Target, a DUF3617 domain-containing protein from Halomonadaceae: MLRKSLIATLLVTASLPAWAFELKPGLWEQTIESNALGGETPQEMTDQQCITEEEAKDPEAAFRSDFSEAGFTDIEFTQSGNTVHASASNSYGDQDVEINITITQHSEEHTTSKTELISSETITTTQENRWIAGDC

Starting design, a 64-residue minibinder: MEEEKREAYYRAFEEAKRELREFKEEGGDDEEVAEEVLRLAIEFFAAFGVDGLIYFLKYMRKLQ

In silico complex, binder last:
Amino acid sequence: MLRKSLIATLLVTASLPAWAFELKPGLWEQTIESNALGGETPQEMTDQQCITEEEAKDPEAAFRSDFSEAGFTDIEFTQSGNTVHASASNSYGDQDVEINITITQHSEEHTTSKTELISSETITTTQENRWIAGDC
Amino acid sequence: MEEEKREAYYRAFEEAKRELREFKEEGGDDEEVAEEVLRLAIEFFAAFGVDGLIYFLKYMRKLQ
């Protein structure tokens, strides 16, 4: 009476576009470019950052914690497919500040991002992040 | 190369700490200090990206 094809169809339609945004834990190399200061700053900077297993397992929690500890509020984090959109706000004196981040995952070892820091002016950085080692 | 950039980052951070301490000791009020923190945060963001910005701001809150 009940058909297994109906169950299989429901499982297929339950496959939503919101994919897991998963990163390998370990040592990551970041290449950072700023294009808002017209060449007054270094055009490219490379740095290294450690991503822990806890941070890799729950990047949203890590984001919210870091930004909250830095004094940001109105923290948003939305994942859609291989892309994360994140934002937060703060105030310094009578100056309102907003930060908008778009992160695209190309693989679990490679992401790119664009960050806009909006105050009386807008500063934009772009970043390429690559996994280089399992241990920090 | 990378060592030189890492040293520039640490020098910028130590200079920022010194500037804020001196600014406050010279009688800067709370709003003037907040504006200086924002100015430095923007410089860190432009130079070191979002991680530099967050690192700087976390440190500034610990100085309270």

The site combines a largely hydrophobic strand surface (target Y92, V97, T115, L117, I123) with a helical segment and the loop after it (target D66 to F72). Binder helix 2 lies along the strands, helix 3 meets the helical segment, and helix 1 reaches target M45. All structures and outcomes here come from computation, not from laboratory measurement.

Each step mutates the parent, the best design so far. Mutations always refer to the binder.

## Step 1: positions 2 and 42

E2Q and I42V leave predicted affinity essentially unchanged. Glutamine removes a negative charge near target E29 but only grazes the target, and the shorter valine still rests on target I123. The starting design remains the parent.

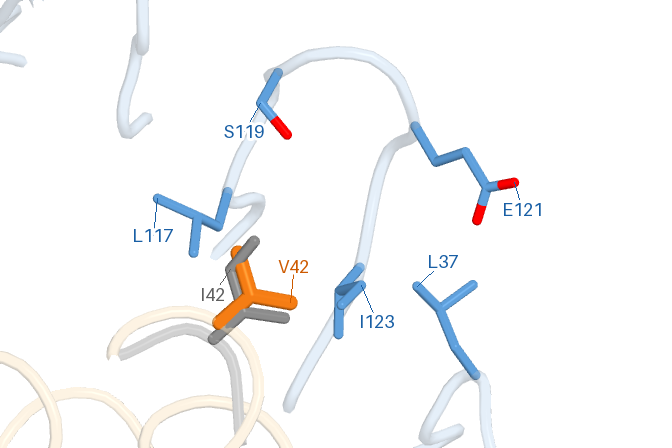
I42V near target L117 and I123, with the old side chain gray, the new one orange and target residues blue. Only one of the repeated predictions is pictured each time, with dashes for its possible hydrogen bonds; the text counts only contacts that most of the models share.

## Step 2: positions 37, 53 and 58

With V37I, L53K and K58R, predicted affinity falls sharply, and none is kept. The variant has no reliable pose, so explanations rest on the parent. There, binder L53 lies beside target I99 and L117, hydrophobic surroundings that probably disfavor lysine, though the other mutations may contribute.

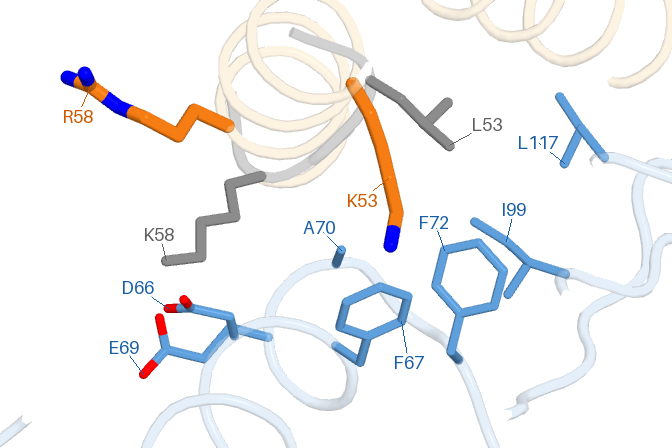
K58R and L53K, laid onto the parent's pose, near target D66, E69, I99 and L117.

## Step 3: positions 42, 50, 57 and 61

I42V, V50M, L57P and R61S are predicted to diminish binding greatly, leaving the pose uncertain and the parent in place. Proline may distort helix 3 where leucine contacted target A70, F72 and Y92. Serine is also probably too short to replace arginine's hydrogen bond to the target E69 backbone.

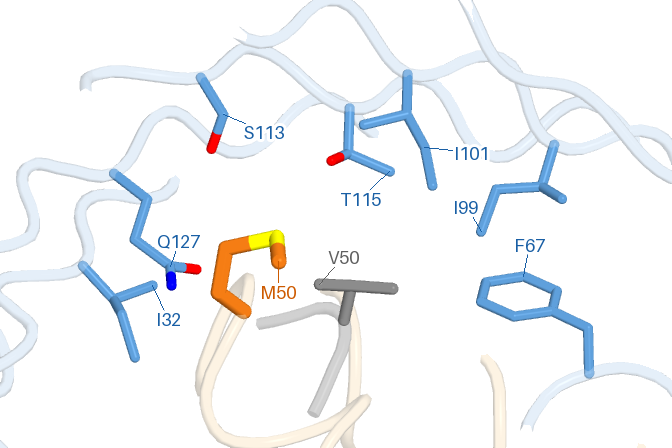
V50M, laid onto the parent's pose, near target F67, I99, I101 and T115.

## Step 4: positions 34 and 54

The variant carrying A34Y and I54F is expected to be a weaker binder and is dropped. Tyrosine keeps target Y92 and adds G93, while phenylalanine keeps target D66, F67, A70 and F72 and adds I99. These gains do not explain the decline; the rings may be too bulky.

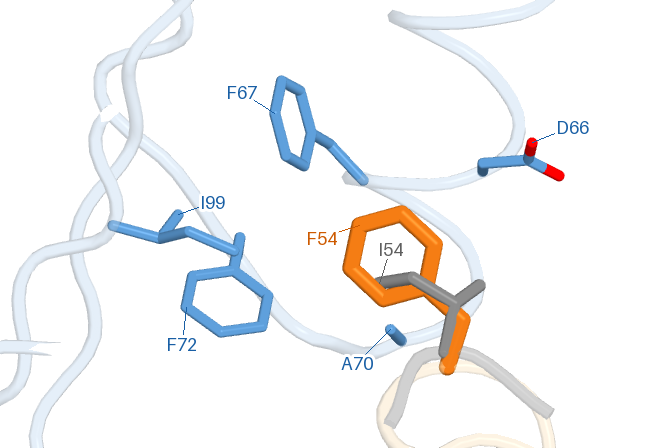
I54F among target D66, F67, A70, F72 and I99.

## Step 5: positions 2, 47 and 50

With E2T, A47E and V50P, the modelled interface improves, and this variant becomes the parent. Threonine replaces an acid near target E29 and forms a backbone hydrogen bond to target D47, while binder M1 pairs its backbone with target Q48. Proline, well suited to a helix's first turn, settles against target T115. Binder residue 47 still only brushes target M45. The individual contributions cannot be separated.

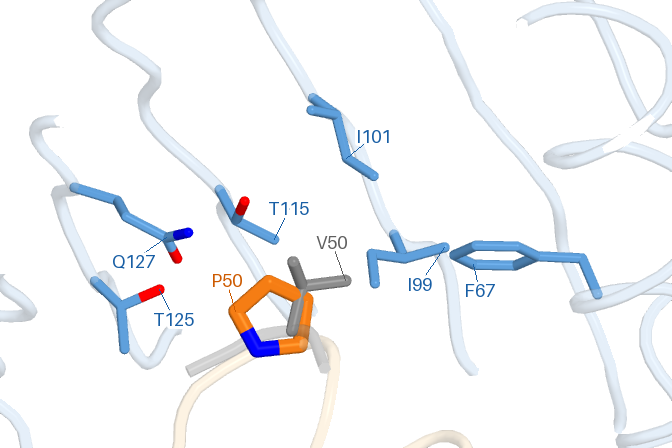
V50P near target F67, I101 and T115.

## Step 6: positions 45, 47, 50 and 57

F45I, E47K, P50A and L57V cause a steep fall in predicted affinity and are discarded. No dependable pose emerges. In the parent, binder F45 spans target T115, L117 and I123 to T125, and binder L57 meets target A70, F72 and Y92. Smaller, β-branched replacements plausibly underfill both patches.

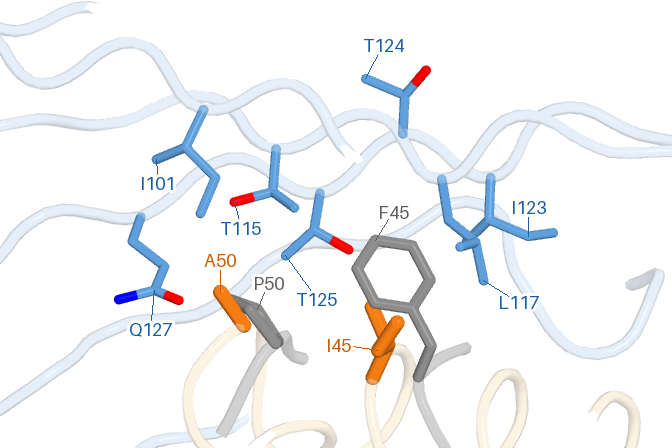
F45I and P50A near target T115, L117, I123 and T125.

## Step 7: positions 31, 45, 47 and 50

E31D, F45Y, E47T and P50L make little predicted difference to binding, so the parent stands. Tyrosine retains most of phenylalanine's packing and adds hydrogen bonds to target T115, I123 and T125. Leucine trades target T115 for F67 and I101, and binder V37 loses target Y92. Extra hydrogen bonds need not bring a net gain, perhaps because polar groups must first shed water.

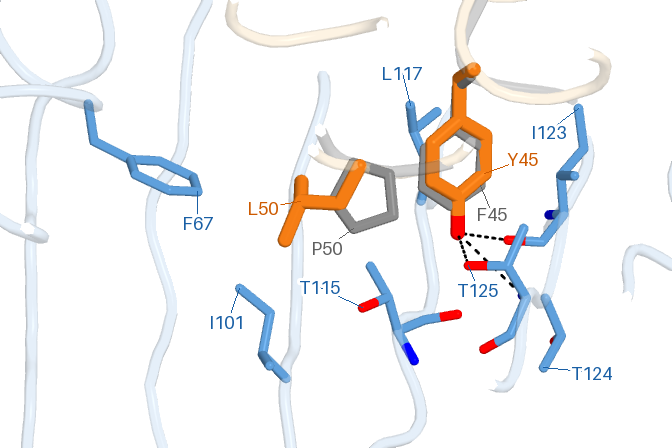
F45Y and P50L near target F67, I101, T115, I123 and T125.

## Step 8: positions 34, 47, 51 and 61

A34I, E47N, D51Y and R61Y give what is expected to be a much weaker binder, with no trustworthy pose, and are rejected. Isoleucine may crowd target Y92, and tyrosine at 61 may be unable to reproduce arginine's bond to the target E69 backbone. Neither effect is isolated.

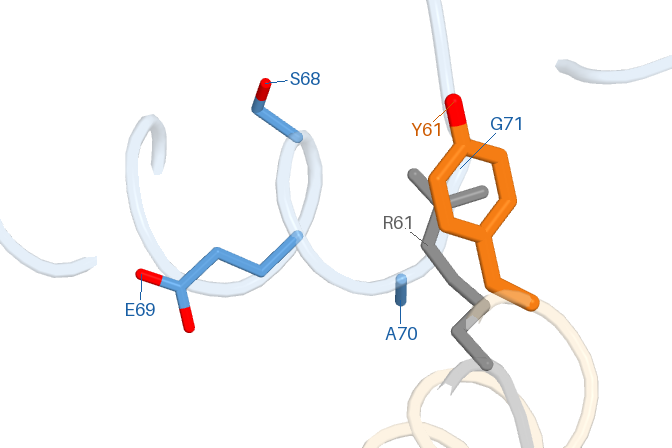
R61Y near target E69, A70 and G71.

## Step 9: positions 5 and 42

K5V and I42K are predicted to boost binding, and both pass into the new parent. Valine preserves packing against target M45 and D47, and binder T2 gains contact with target Q48. Where isoleucine made only glancing contacts, lysine lies along target I123, hydrogen bonds to S119 and forms a salt bridge with E121. Its hydrocarbon stem and charged tip appear to suit this boundary between hydrophobic and acidic surface, although K5V may share the credit.

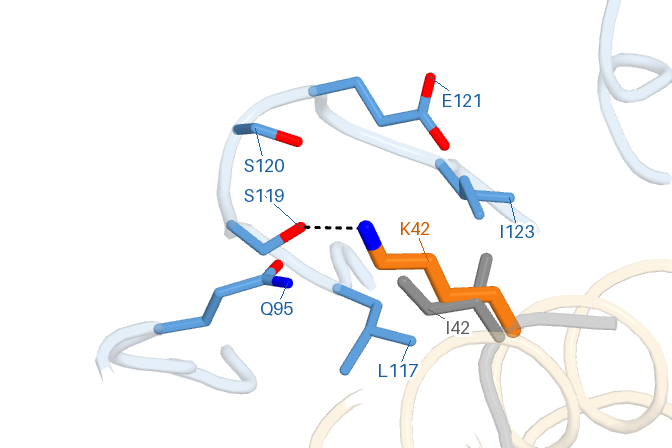
I42K near target S119, E121 and I123.

## Step 10: positions 31 and 39

After E31D and R39E, predicted affinity holds roughly steady, and neither is adopted. Aspartate, like glutamate, touches target G93 and sits near the acidic D94. Binder residue 39, previously without stable contact, now places a negative charge near target E121, at no apparent cost.

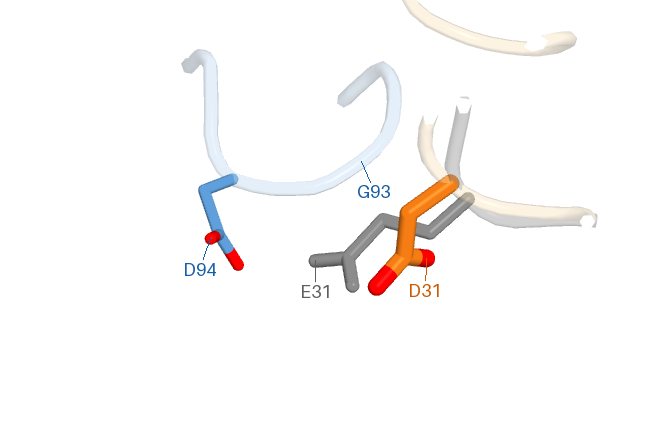
E31D beside target G93 and D94.

## Step 11: positions 1, 31 and 61

With M1T, E31D and R61A, the modelled interface deteriorates markedly, so the parent is retained. Binder residues 1 and 2 lose their hydrogen bonds to target Q48 and D47, and alanine gives up arginine's hold on target E69, A70 and G71. Binder E35 also loses its bond to the target D94 backbone. Since E31D was tolerated earlier, the other mutations are likelier causes.

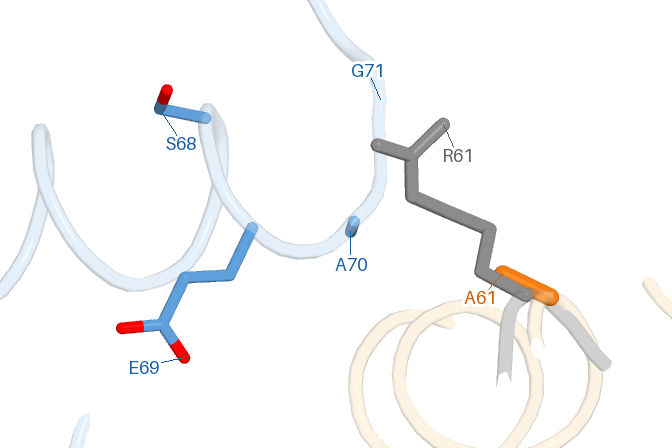
R61A near target E69, A70 and G71.

## Step 12: positions 1, 37, 42 and 58

M1N, V37A, K42I and K58R lower predicted affinity substantially and are set aside. The binder's N-terminus again loses its bonds to target D47 and Q48, alanine no longer reaches target Y92, and isoleucine forfeits the polar contacts with target S119 and E121. Arginine preserves the salt bridges to target D66 and E69, suggesting that the damage lies elsewhere.

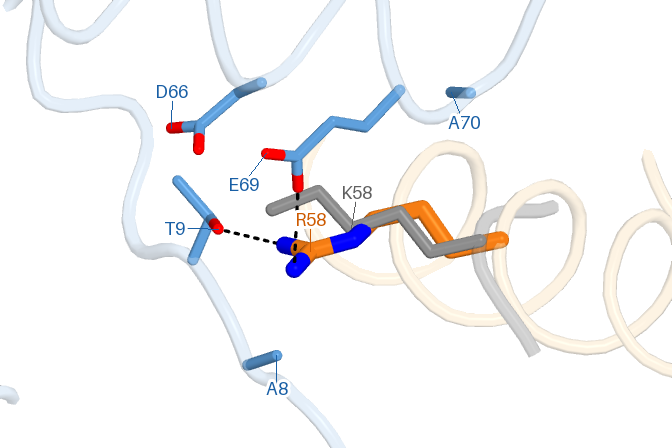
K58R near target D66, E69 and A70.

## Step 13: positions 5, 34, 43 and 47

Combining V5Q, A34G, E43K and E47A is predicted to diminish binding severely, and the parent is unchanged. Glutamine keeps target M45 but loses D47, and the binder's N-terminal hydrogen bonds disappear. Glycine scarcely touches target Y92 and may loosen helix 2. Contacts at binder positions 43 and 47 remain absent or marginal.

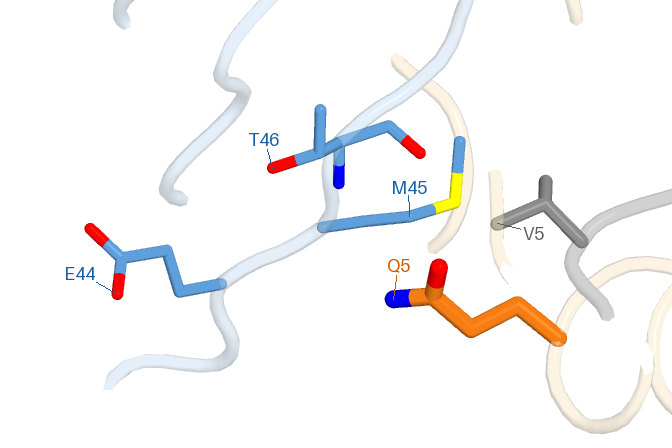
V5Q near target E44, M45 and T46, with the parent laid onto the new pose.

## Step 14: positions 31, 34 and 42

E31S, A34S and K42S leave the modelled interface about as good as before and are not carried forward. Serine 42 loses the salt bridge to target E121. However, serine 31 removes a like charge near target D94, and serine 34 keeps target Y92 while bonding to the G93 backbone. These changes may cancel, or the bridge may matter little.

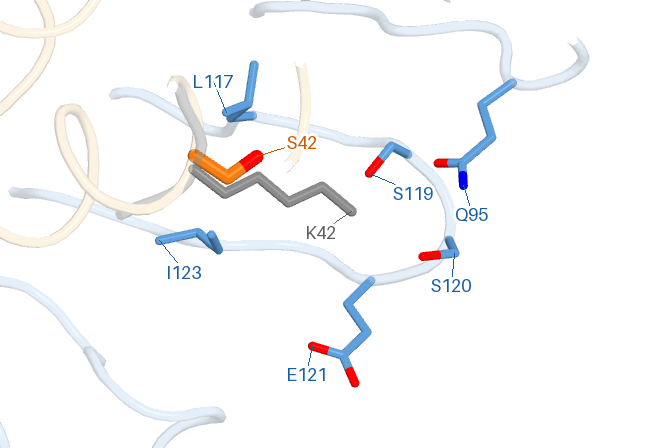
K42S near target L117, S119, E121 and I123.

## Step 15: positions 26, 31, 38 and 56

With E26Q, E31D, L38F and F56Y, predicted affinity rises, making this variant the parent. Phenylalanine keeps target Y92 and V97 and exchanges Q95 for L117 and S119, extending across the hydrophobic strand surface. The gain comes despite binder V37 losing target Y92 and binder K42 losing its bond to target S119. L38F is the likeliest contributor, though not isolated: residues 26 and 56 make no lasting contact, and E31D preserves the old ones.

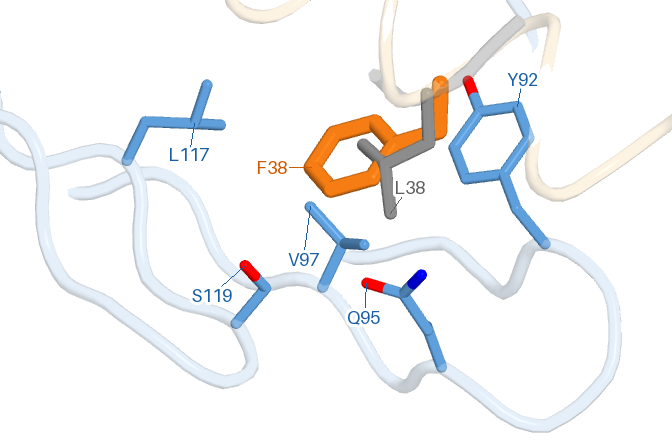
L38F among target Y92, V97, L117 and S119.

## Step 16: positions 9, 10, 37 and 48

Introducing Y9F, Y10D, V37I and F48L makes the modelled interface deteriorate sharply, and all are rejected. Leucine only skims target M45, which phenylalanine covered, and binder L53 loses target L117. Residue 37 stays marginal, and residues 9 and 10 have no stable target contact. These modest changes hardly explain so large a fall; Y10D might disturb the binder's own fold.

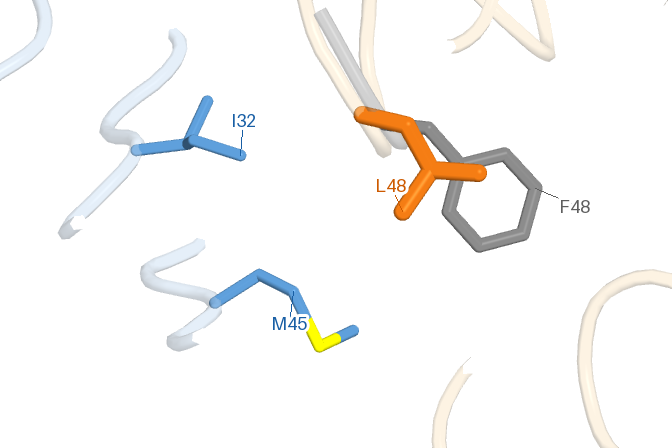
F48L near target I32 and M45.

## What the target favors

The best design comes from step 15 and carries E2T, K5V, E26Q, E31D, L38F, I42K, A47E, V50P and F56Y. It has a confidently modelled interface and is expected to bind far more strongly than the starting design.

Its sequence is: MTEEVREAYYRAFEEAKRELREFKEQGGDDDEVAEEVFRLAKEFFAEFGPDGLIYYLKYMRKLQ

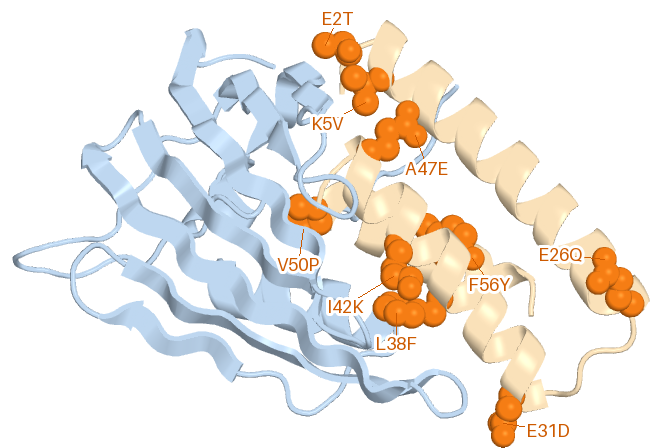
The final complex, with the target pale blue, the binder pale orange and side chains that differ from the start as orange spheres.

Because mutations came in groups, these preferences are inferences. The predictions favor aromatic residues at binder positions 38 and 45, over the target strands around L117, and at 48, against target M45. They favor aliphatic residues at 53, 54 and 57, facing target L117, F67 and F72, proline or leucine at 50, and a small alanine or serine at 34, beside target Y92.

Around this core, the predictions favor binder K58 against target D66 and E69, binder R61 at the target E69 backbone, and binder M1, T2 and V5 along target M45 to Q48. Lysine at 42 complements target E121 but appears replaceable, and position 31 is permissive.

Changes to avoid, each seen only in designs with lower predicted affinity, include bulk at 34 or 54, charge at 53, proline or valine at 57, smaller side chains at 45 or 48, and replacement of binder M1, V37 or R61.